# A nanobody against a helix-turn-helix transcriptional regulator

The target is a helix-turn-helix transcriptional regulator from Actinomycetota, possibly a single domain of it.

Target sequence: MPEVQADAHRVLCHIDELLAERGMTQTELAQRMGLSLVNLSILKNNRARAIRFSTLTALCDALQCQPGDLFSVRSGATTVHAPDGQP

Starting nanobody, numbered sequentially along the chain: QVQLQESGGGLVQSGGSLRLSCAASRNISSFWLIGWYRQAPGNQRELVASISSYGAIYYVDSVKGRFTISRDIAENTVYLQMNSLNPEDTAVYYCKGIIIVDPIVDKYWGKGTQVTVSS

Co-folded model of the target and the binder:
């Protein structure tokens, strides 16, 4: 089965996981930020090509988090779950 | 395996204090999020407080100003200092940890520790 190559970037957004842990809806988040649901959906589904620092600040304020909590960068190689830091 | 072990629960009078501990079997810095949930009889588990790998702290409104979450990376332990306790804080308190190794999200729960606040 041919592998689908990730388009554009390897940044993964964790907004959905934070929303779940906070018990907050995406509608509530969008309202707190003054951001449209469409733009929030683009961001949380890893489809944004860029984020303004003002938007990043508003996200971190609304979710009470740091930028590193929101985003990670996946390696360019095939995803492999590494063992848990090795006891 | 990842294991979380809670301790420090017990019976306390209203207005009293307790300190809960959650010892982790692995480096606490590997958790994307770690924190405390509680479940009173007949209710769903609810978030109490959490701390991210970057040190961002979140509290539910009902505990703000009374509870303090902290962690000790050298001891692989997360703490919940609970002050000004009232009977509505009575619940089983669970430690929860989340590890993300994209795209995999793994969630771990401790077995819980009972906190009972008498009036």
């Amino acid at each position: 089965m041919p592998e689908v190559q990730a388009d554009a970037h390897r940044v993964l957004c964790h907004i959905d996981e934070l929303l779940a842990e906070r018990g907050m809806t995406q509608t509530e988040l969008a309202q707190r930020m003054g951001l449209s649901l469409v733009n929030l959906s683009i961001l949380k589904n890893n489809r944004a090509r860029a984020i303004r620092f003002s938007t990043l600040t508003a996200l971190c304020d609304a979710l009470q988090c740091q930028p590193g909590d929101l985003f990670s960068v996946r390696s360019g190689a095939t995803t492999v779950h590494a063992p848990d830091g090795q006891p | 395996q990842v294991q979380l072990q809670e301790s420090g629960g017990g019976l306390v009078q209203s207005g009293g204090s307790l300190r809960l501990s959650c010892a982790a079997s692995r480096n606490i810095s590997s958790f994307w999020l770690i924190g405390w949930y509680r479940q009173a009889p007949g209710n769903q588990r609810e978030l109490v407080a959490s701390i991210s790998s970057y040190g961002a702290i979140y509290y539910v409104d009902s505990v703000k100003g009374r509870f303090t979450i902290s962690r000790d990376i050298a001891e692989n332990t997360v703490y919940l200092q609970m002050n000004s306790l009232n009977p509505e804080d009575t619940a089983v308190y669970y430690c929860k940890g989340i590890i993300i190794v994209d795209p995999i999200v793994d969630k771990y729960w401790g077995k819980g520790t009972q906190v009972t606040v008498s009036s």

All structures and binding outcomes described here were computed, and none was measured.

## CDR1 and CDR2

The first candidate carried R26L in the nanobody's CDR1 and was expected to leave affinity about where it started. Neither arginine nor leucine made steady contact with the target, which probably explains why losing the charge mattered little. Elsewhere, binder D102 lost touch with target R74. The starting design remained the running best.

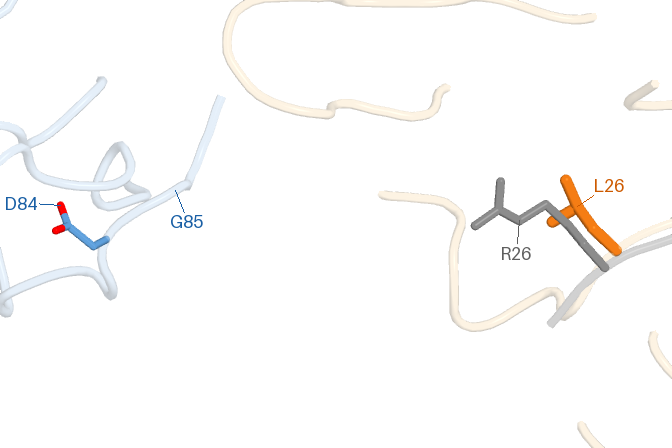
R26L is shown with target D84 and G85, with the old side chain in gray, the new one in orange and target residues in blue. Dashes in these pictures mark polar contacts in a single prediction; only those that persist from model to model count as bonds in the text.

Two CDR2 replacements, S52L and Y54F, were together expected to enhance affinity. Binder S52 had hydrogen-bonded to target D69, whereas leucine nestled against target L18, C65 and D69, a partly nonpolar patch suited to a hydrocarbon side chain. F54 kept the tyrosine's contacts with target Q66, G68 and D69 and added a backbone hydrogen bond to D69. Binder S53 now bonded to D69 as well, so the aspartate still had polar partners, although binder D102 lost its contact with target R74. Neither replacement could be credited alone, and both entered the running best.

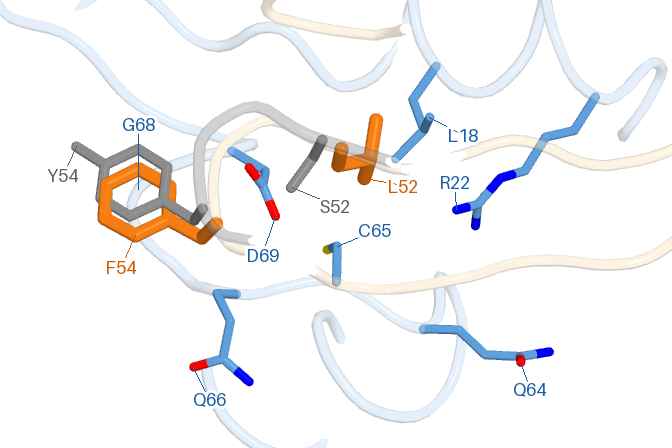
S52L and Y54F are shown with target L18, C65, Q66, G68 and D69.

With S53R, no appreciable change in affinity was expected. The serine had hydrogen-bonded to target D69 through both backbone and side chain, while the arginine only grazed it, forming no salt bridge despite the opposite charges. The contacts did not explain why losing those bonds cost so little. S53 was retained.

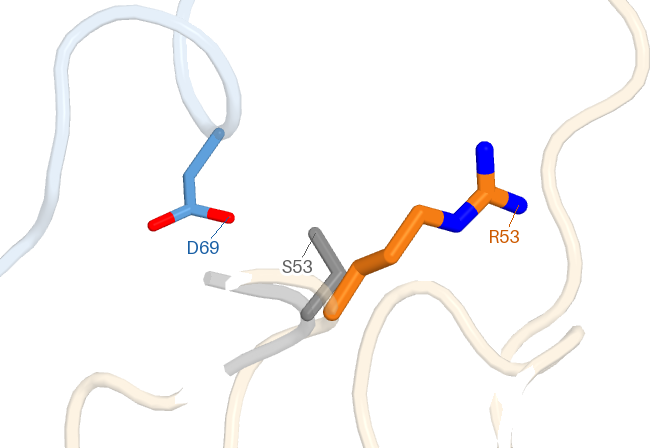
S53R is shown with target D69.

The next candidate combined S53T with I100Y in CDR3, a pairing expected to reduce affinity. T53 kept only the backbone hydrogen bond to target D69. Y100 preserved the isoleucine's contact with target H14, added a hydrogen bond to it and reached target E17. Binder W32 also met H14, and binder D102 traded its bond to target S72 for contact with R74. Since arginine had been tolerated at 53, the bulky tyrosine was a plausible culprit, but neither replacement was isolated. Both were discarded.

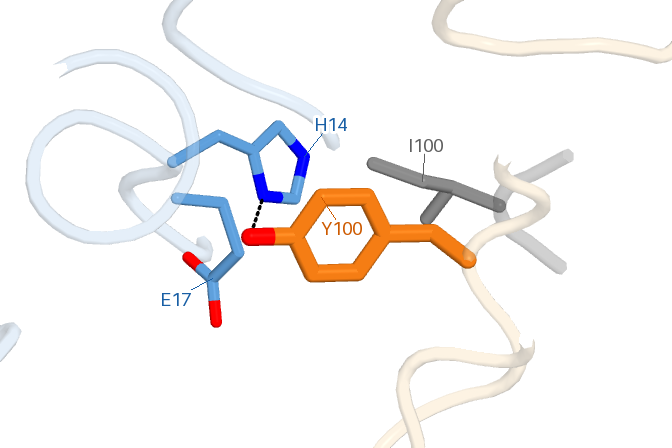
I100Y is shown with target H14 and E17.

Affinity was expected to stay much the same after I57L in CDR2. Both isomers merely brushed target Q64, so moving the side chain's branch point presumably altered little at the interface. The running best kept I57.

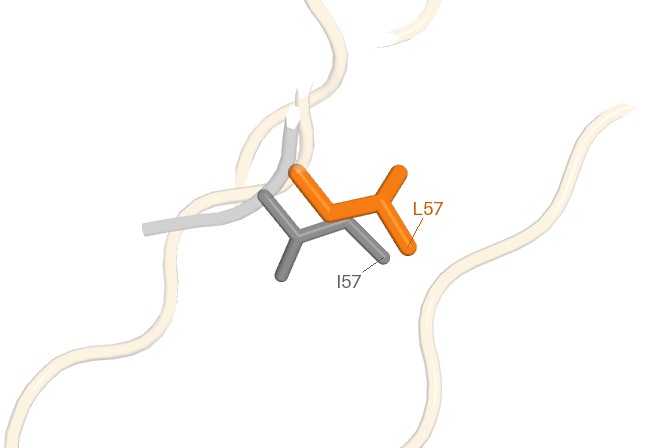
I57L is shown, with no target residue close enough to be drawn.

Pairing L52Q with I57L was expected to reduce affinity. Binder position 57 again only skimmed target Q64, but Q52 lost the leucine's contacts with target L18 and C65, keeping just D69. Binder D102 regained contact with target R74. Because I57L alone had been neutral, the glutamine was the likely cause, its polar amide being a poor match for the nonpolar part of the patch. The pair was dropped.

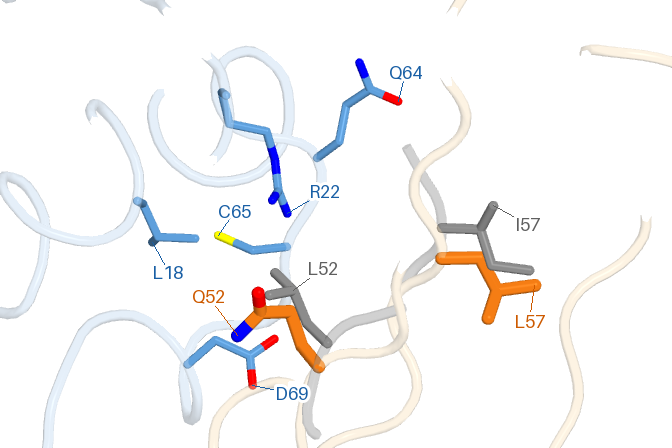
L52Q and I57L are shown with target L18, R22, Q64, C65 and D69.

## The CDR2 aromatics and the CDR3 loop

A reduction in affinity was expected for Y58R in CDR2 together with D102A in CDR3. Binder Y58 had rested against target R22 and Q64. Arginine hydrogen-bonded to Q64 but placed its positive charge beside that of R22. A102 touched target L12 and R74 but could not keep the aspartate's hydrogen bond to S72, and binder K107 lost its salt bridge to target E21. Charge repulsion, the lost polar contacts or both could have been responsible. The running best was unchanged.

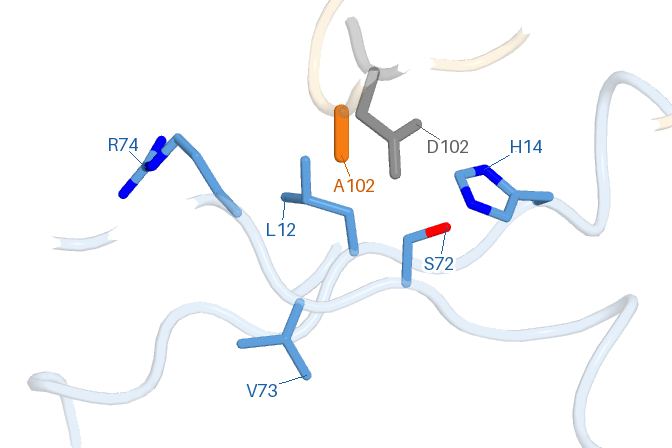
D102A is shown with target L12, H14, S72, V73 and R74.

On its own, F54N was expected to reduce affinity. The asparagine kept the contacts with target Q66, G68 and D69 and the backbone bond to D69, and it added hydrogen bonds to D69 and the backbone of G68. A broad aromatic ring probably covered this surface better than a small amide. Polar groups must also shed water to pair up, so extra hydrogen bonds need not bring a net gain. F54 stayed.

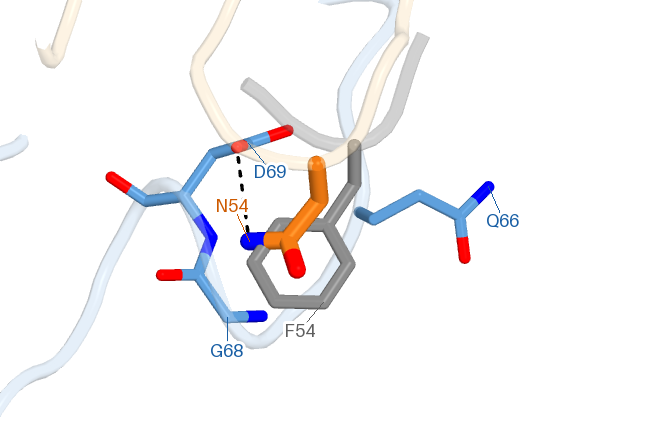
F54N is shown with target Q66, G68 and D69.

The CDR3 replacement P103T was expected to enhance affinity. Proline had made no steady contact, whereas threonine settled against target L12, a leucine that suits its methyl group. The neighboring binder D102 left target L12 and S72, lay against R74 and hydrogen-bonded to both the backbone and side chain of S75. Removing proline's backbone constraint may have let the loop find this arrangement. T103 joined L52 and F54 in the running best.

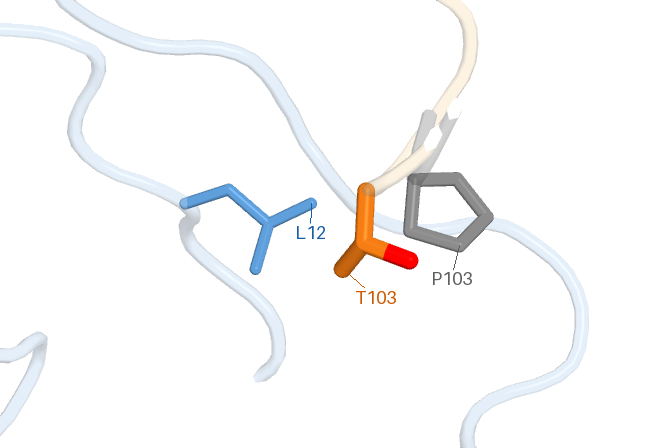
P103T is shown with target L12.

## Around the target helix bearing E17, L18 and E21

Together, L33I in CDR1 and I98F in CDR3 were expected to reduce affinity greatly. Both original binder side chains had leaned on target E21. I33 still did, but F98 made only glancing contact with E17 and E21. Binder K107 lost its salt bridge to E21, while binder W32 gained contact with target H14. The ring may have fitted poorly against the helix, though an effect of isoleucine's different branching could not be excluded. Neither replacement was kept.

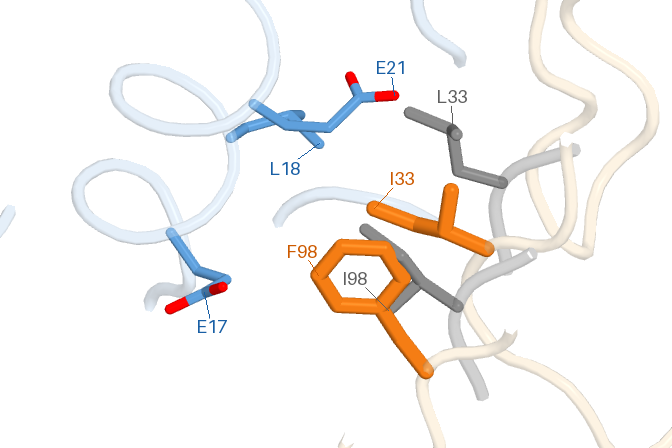
L33I and I98F are shown with target E17, L18 and E21.

For L52F, the expectation was a large reduction in affinity. Phenylalanine still touched target L18 and D69 but exchanged C65 for R22. Binder S53 lost its hydrogen bonds to D69, and binder K107 its salt bridge to target E21. The ring was probably too bulky for the site and disturbed its neighbors. Taken with the glutamine result, this suggested that both size and nonpolar character mattered, and L52 remained.

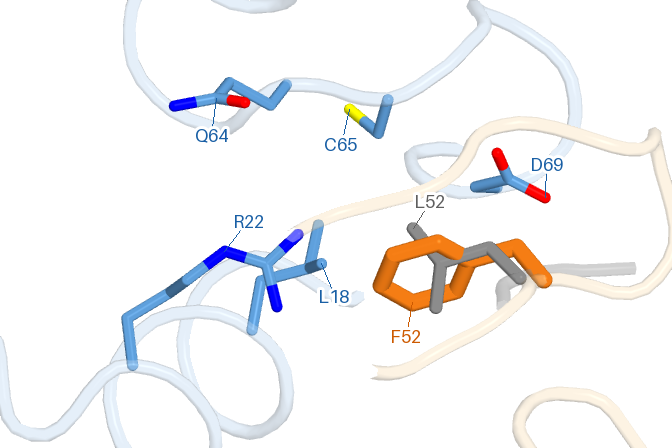
L52F is shown with target L18, R22, Q64, C65 and D69.

K107Y, in CDR3, was expected to make little difference to affinity. The lysine had formed salt bridges with target E17 and E21, while tyrosine made no steady contact. Salt bridges exposed to water often contribute little, which may have been true here. Loss of the bridge to E21 was therefore unlikely to explain the earlier reductions by itself. The running best kept K107.

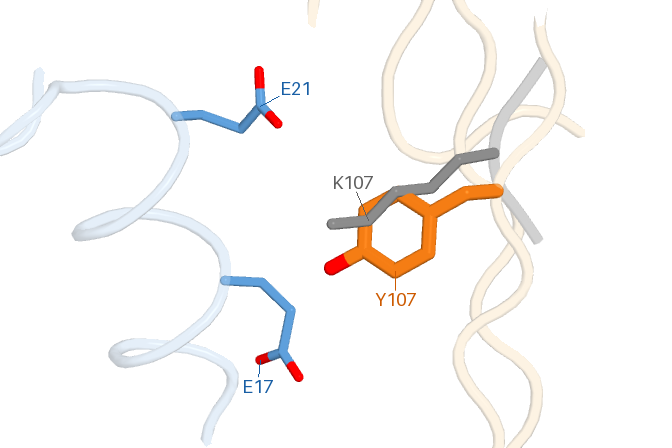
K107Y is shown with target E17 and E21.

## CDR1 and CDR2 beside the target's Q64 to D69 stretch

The candidate with I34T in CDR1 and S53R in CDR2 was expected to have about the same affinity as the running best. Binder position 34 had no steady target contact with either side chain. R53 again gave up the serine's hydrogen bonds for a light touch on target D69, a trade tolerated before. The pair was not adopted.

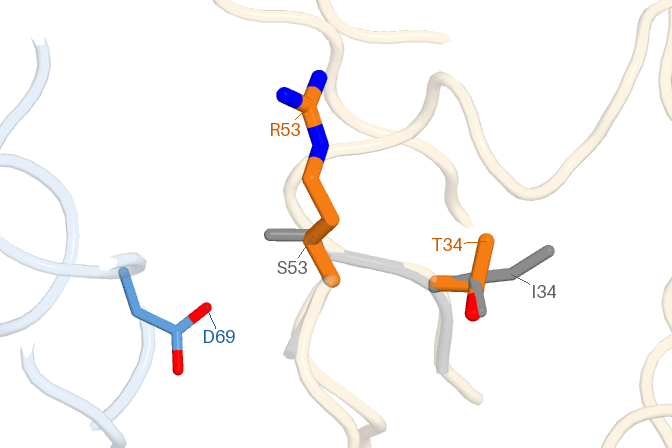
I34T and S53R are shown with target D69.

Taken alone, I34T left the expected affinity essentially unchanged. Threonine, like isoleucine, stayed out of steady contact with the target. This suggested that the preceding pair had been individually neutral, with no gain masking a loss. I34 was retained.

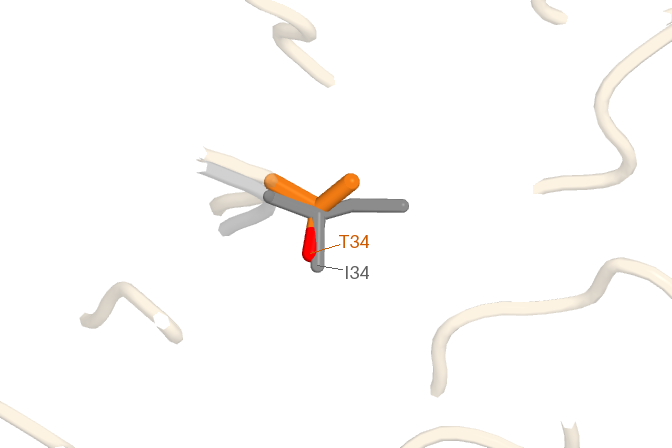
I34T is shown, with no target residue close enough to be drawn.

Combining A56F and Y58Q in CDR2 was expected neither to enhance nor to reduce affinity appreciably. F56 extended the alanine's contact with target C65 to Q64. Q58 stayed against target R22 and hydrogen-bonded to it and to Q64, without introducing a like charge. Meanwhile, binder S53 lost its side-chain bond to target D69, and binder K107 its bridge to target E21. Gains and losses may have canceled, and the running best stood.

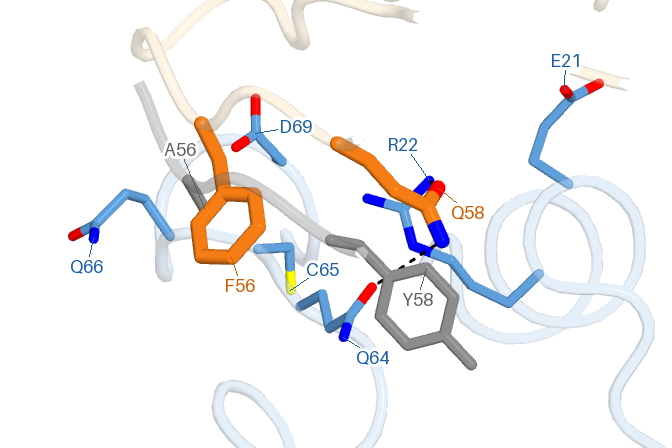
A56F and Y58Q are shown with target R22, Q64, C65 and Q66.

S53R was then tried on the running best that included T103, with no real shift in expected affinity. Arginine again made only marginal contact with target D69, reinforcing the inference that the serine's hydrogen bonds were dispensable. S53 stayed.

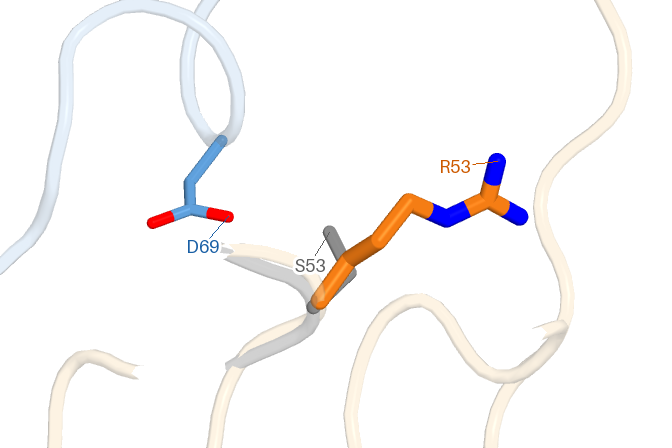
S53R is shown beside target D69.

I57L also returned in this background and was expected to hold affinity steady. Either binder side chain scarcely reached target Q64, as befitted a position at the rim of the interface. It was not carried forward.

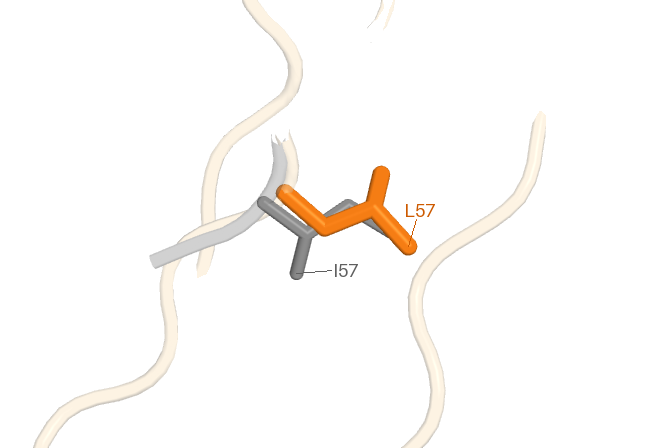
I57L is shown without target residues, as none lies close enough.

## Contacts with target E21 and S75

L33A in CDR1 with D102L in CDR3 was expected to reduce affinity sharply. The short alanine lost the leucine's contact with target E21. Binder W32 now touched that glutamate, and binder K107 lost its bridge to it. L102 remained against target R74 but, lacking a polar side chain, gave up the hydrogen bonds to S75. Either replacement could have driven the decline, and both were discarded.

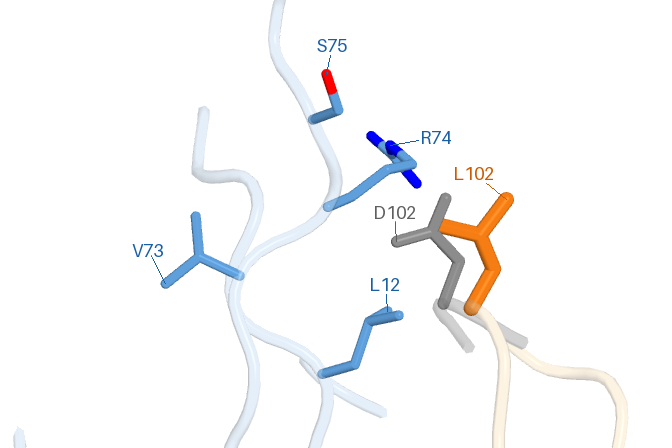
D102L is shown with target L12, V73, R74 and S75.

## What the target wants from a binder

The best design overall carried S52L, Y54F and P103T. It was expected to have far higher affinity than the starting nanobody, and its predicted interface was moderately confident.

Final sequence: QVQLQESGGGLVQSGGSLRLSCAASRNISSFWLIGWYRQAPGNQRELVASILSFGAIYYVDSVKGRFTISRDIAENTVYLQMNSLNPEDTAVYYCKGIIIVDTIVDKYWGKGTQVTVSS

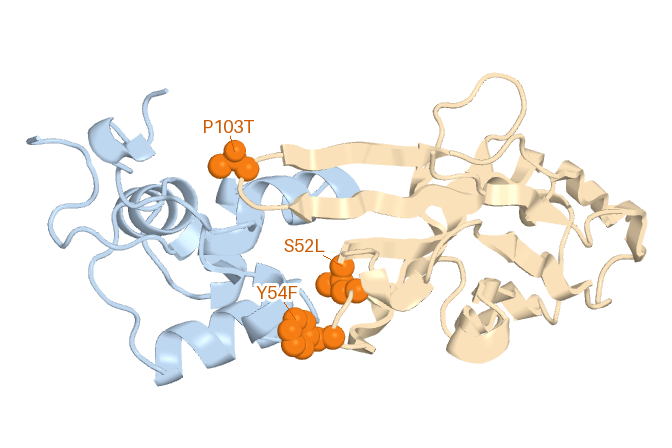
The whole final complex is shown with the target in pale blue, the binder in pale orange and the side chains that differ from the start as orange spheres.

In CDR2, the predictions favored a medium-sized aliphatic side chain at binder position 52, against target L18 and C65, and an aromatic ring at 54, over target Q66, G68 and D69. In CDR3, they favored threonine over proline at 103, against target L12, with binder D102 bonding to target S75.

Along the target helix, the modelled interface rested on binder W32 against E17 and L18, and on binder I100 against H14. Target E21 was flanked by aliphatic L33 and I98, with a hydrogen bond from Y37 and a salt bridge from K96, all on the binder. W32, Y37 and K96 were never varied, so their importance remained untested. Binder positions 26, 34, 53, 57 and 107 tolerated the replacements that could be judged alone.

The predictions argued against glutamine or phenylalanine at binder position 52 and asparagine at 54. More tentatively, because these came in pairs, they disfavored aromatics at 98 and 100, replacing L33 or D102, and a positive charge at 58 beside target R22. Overall, they favored well-fitted side chains over added bulk or extra hydrogen bonds alone.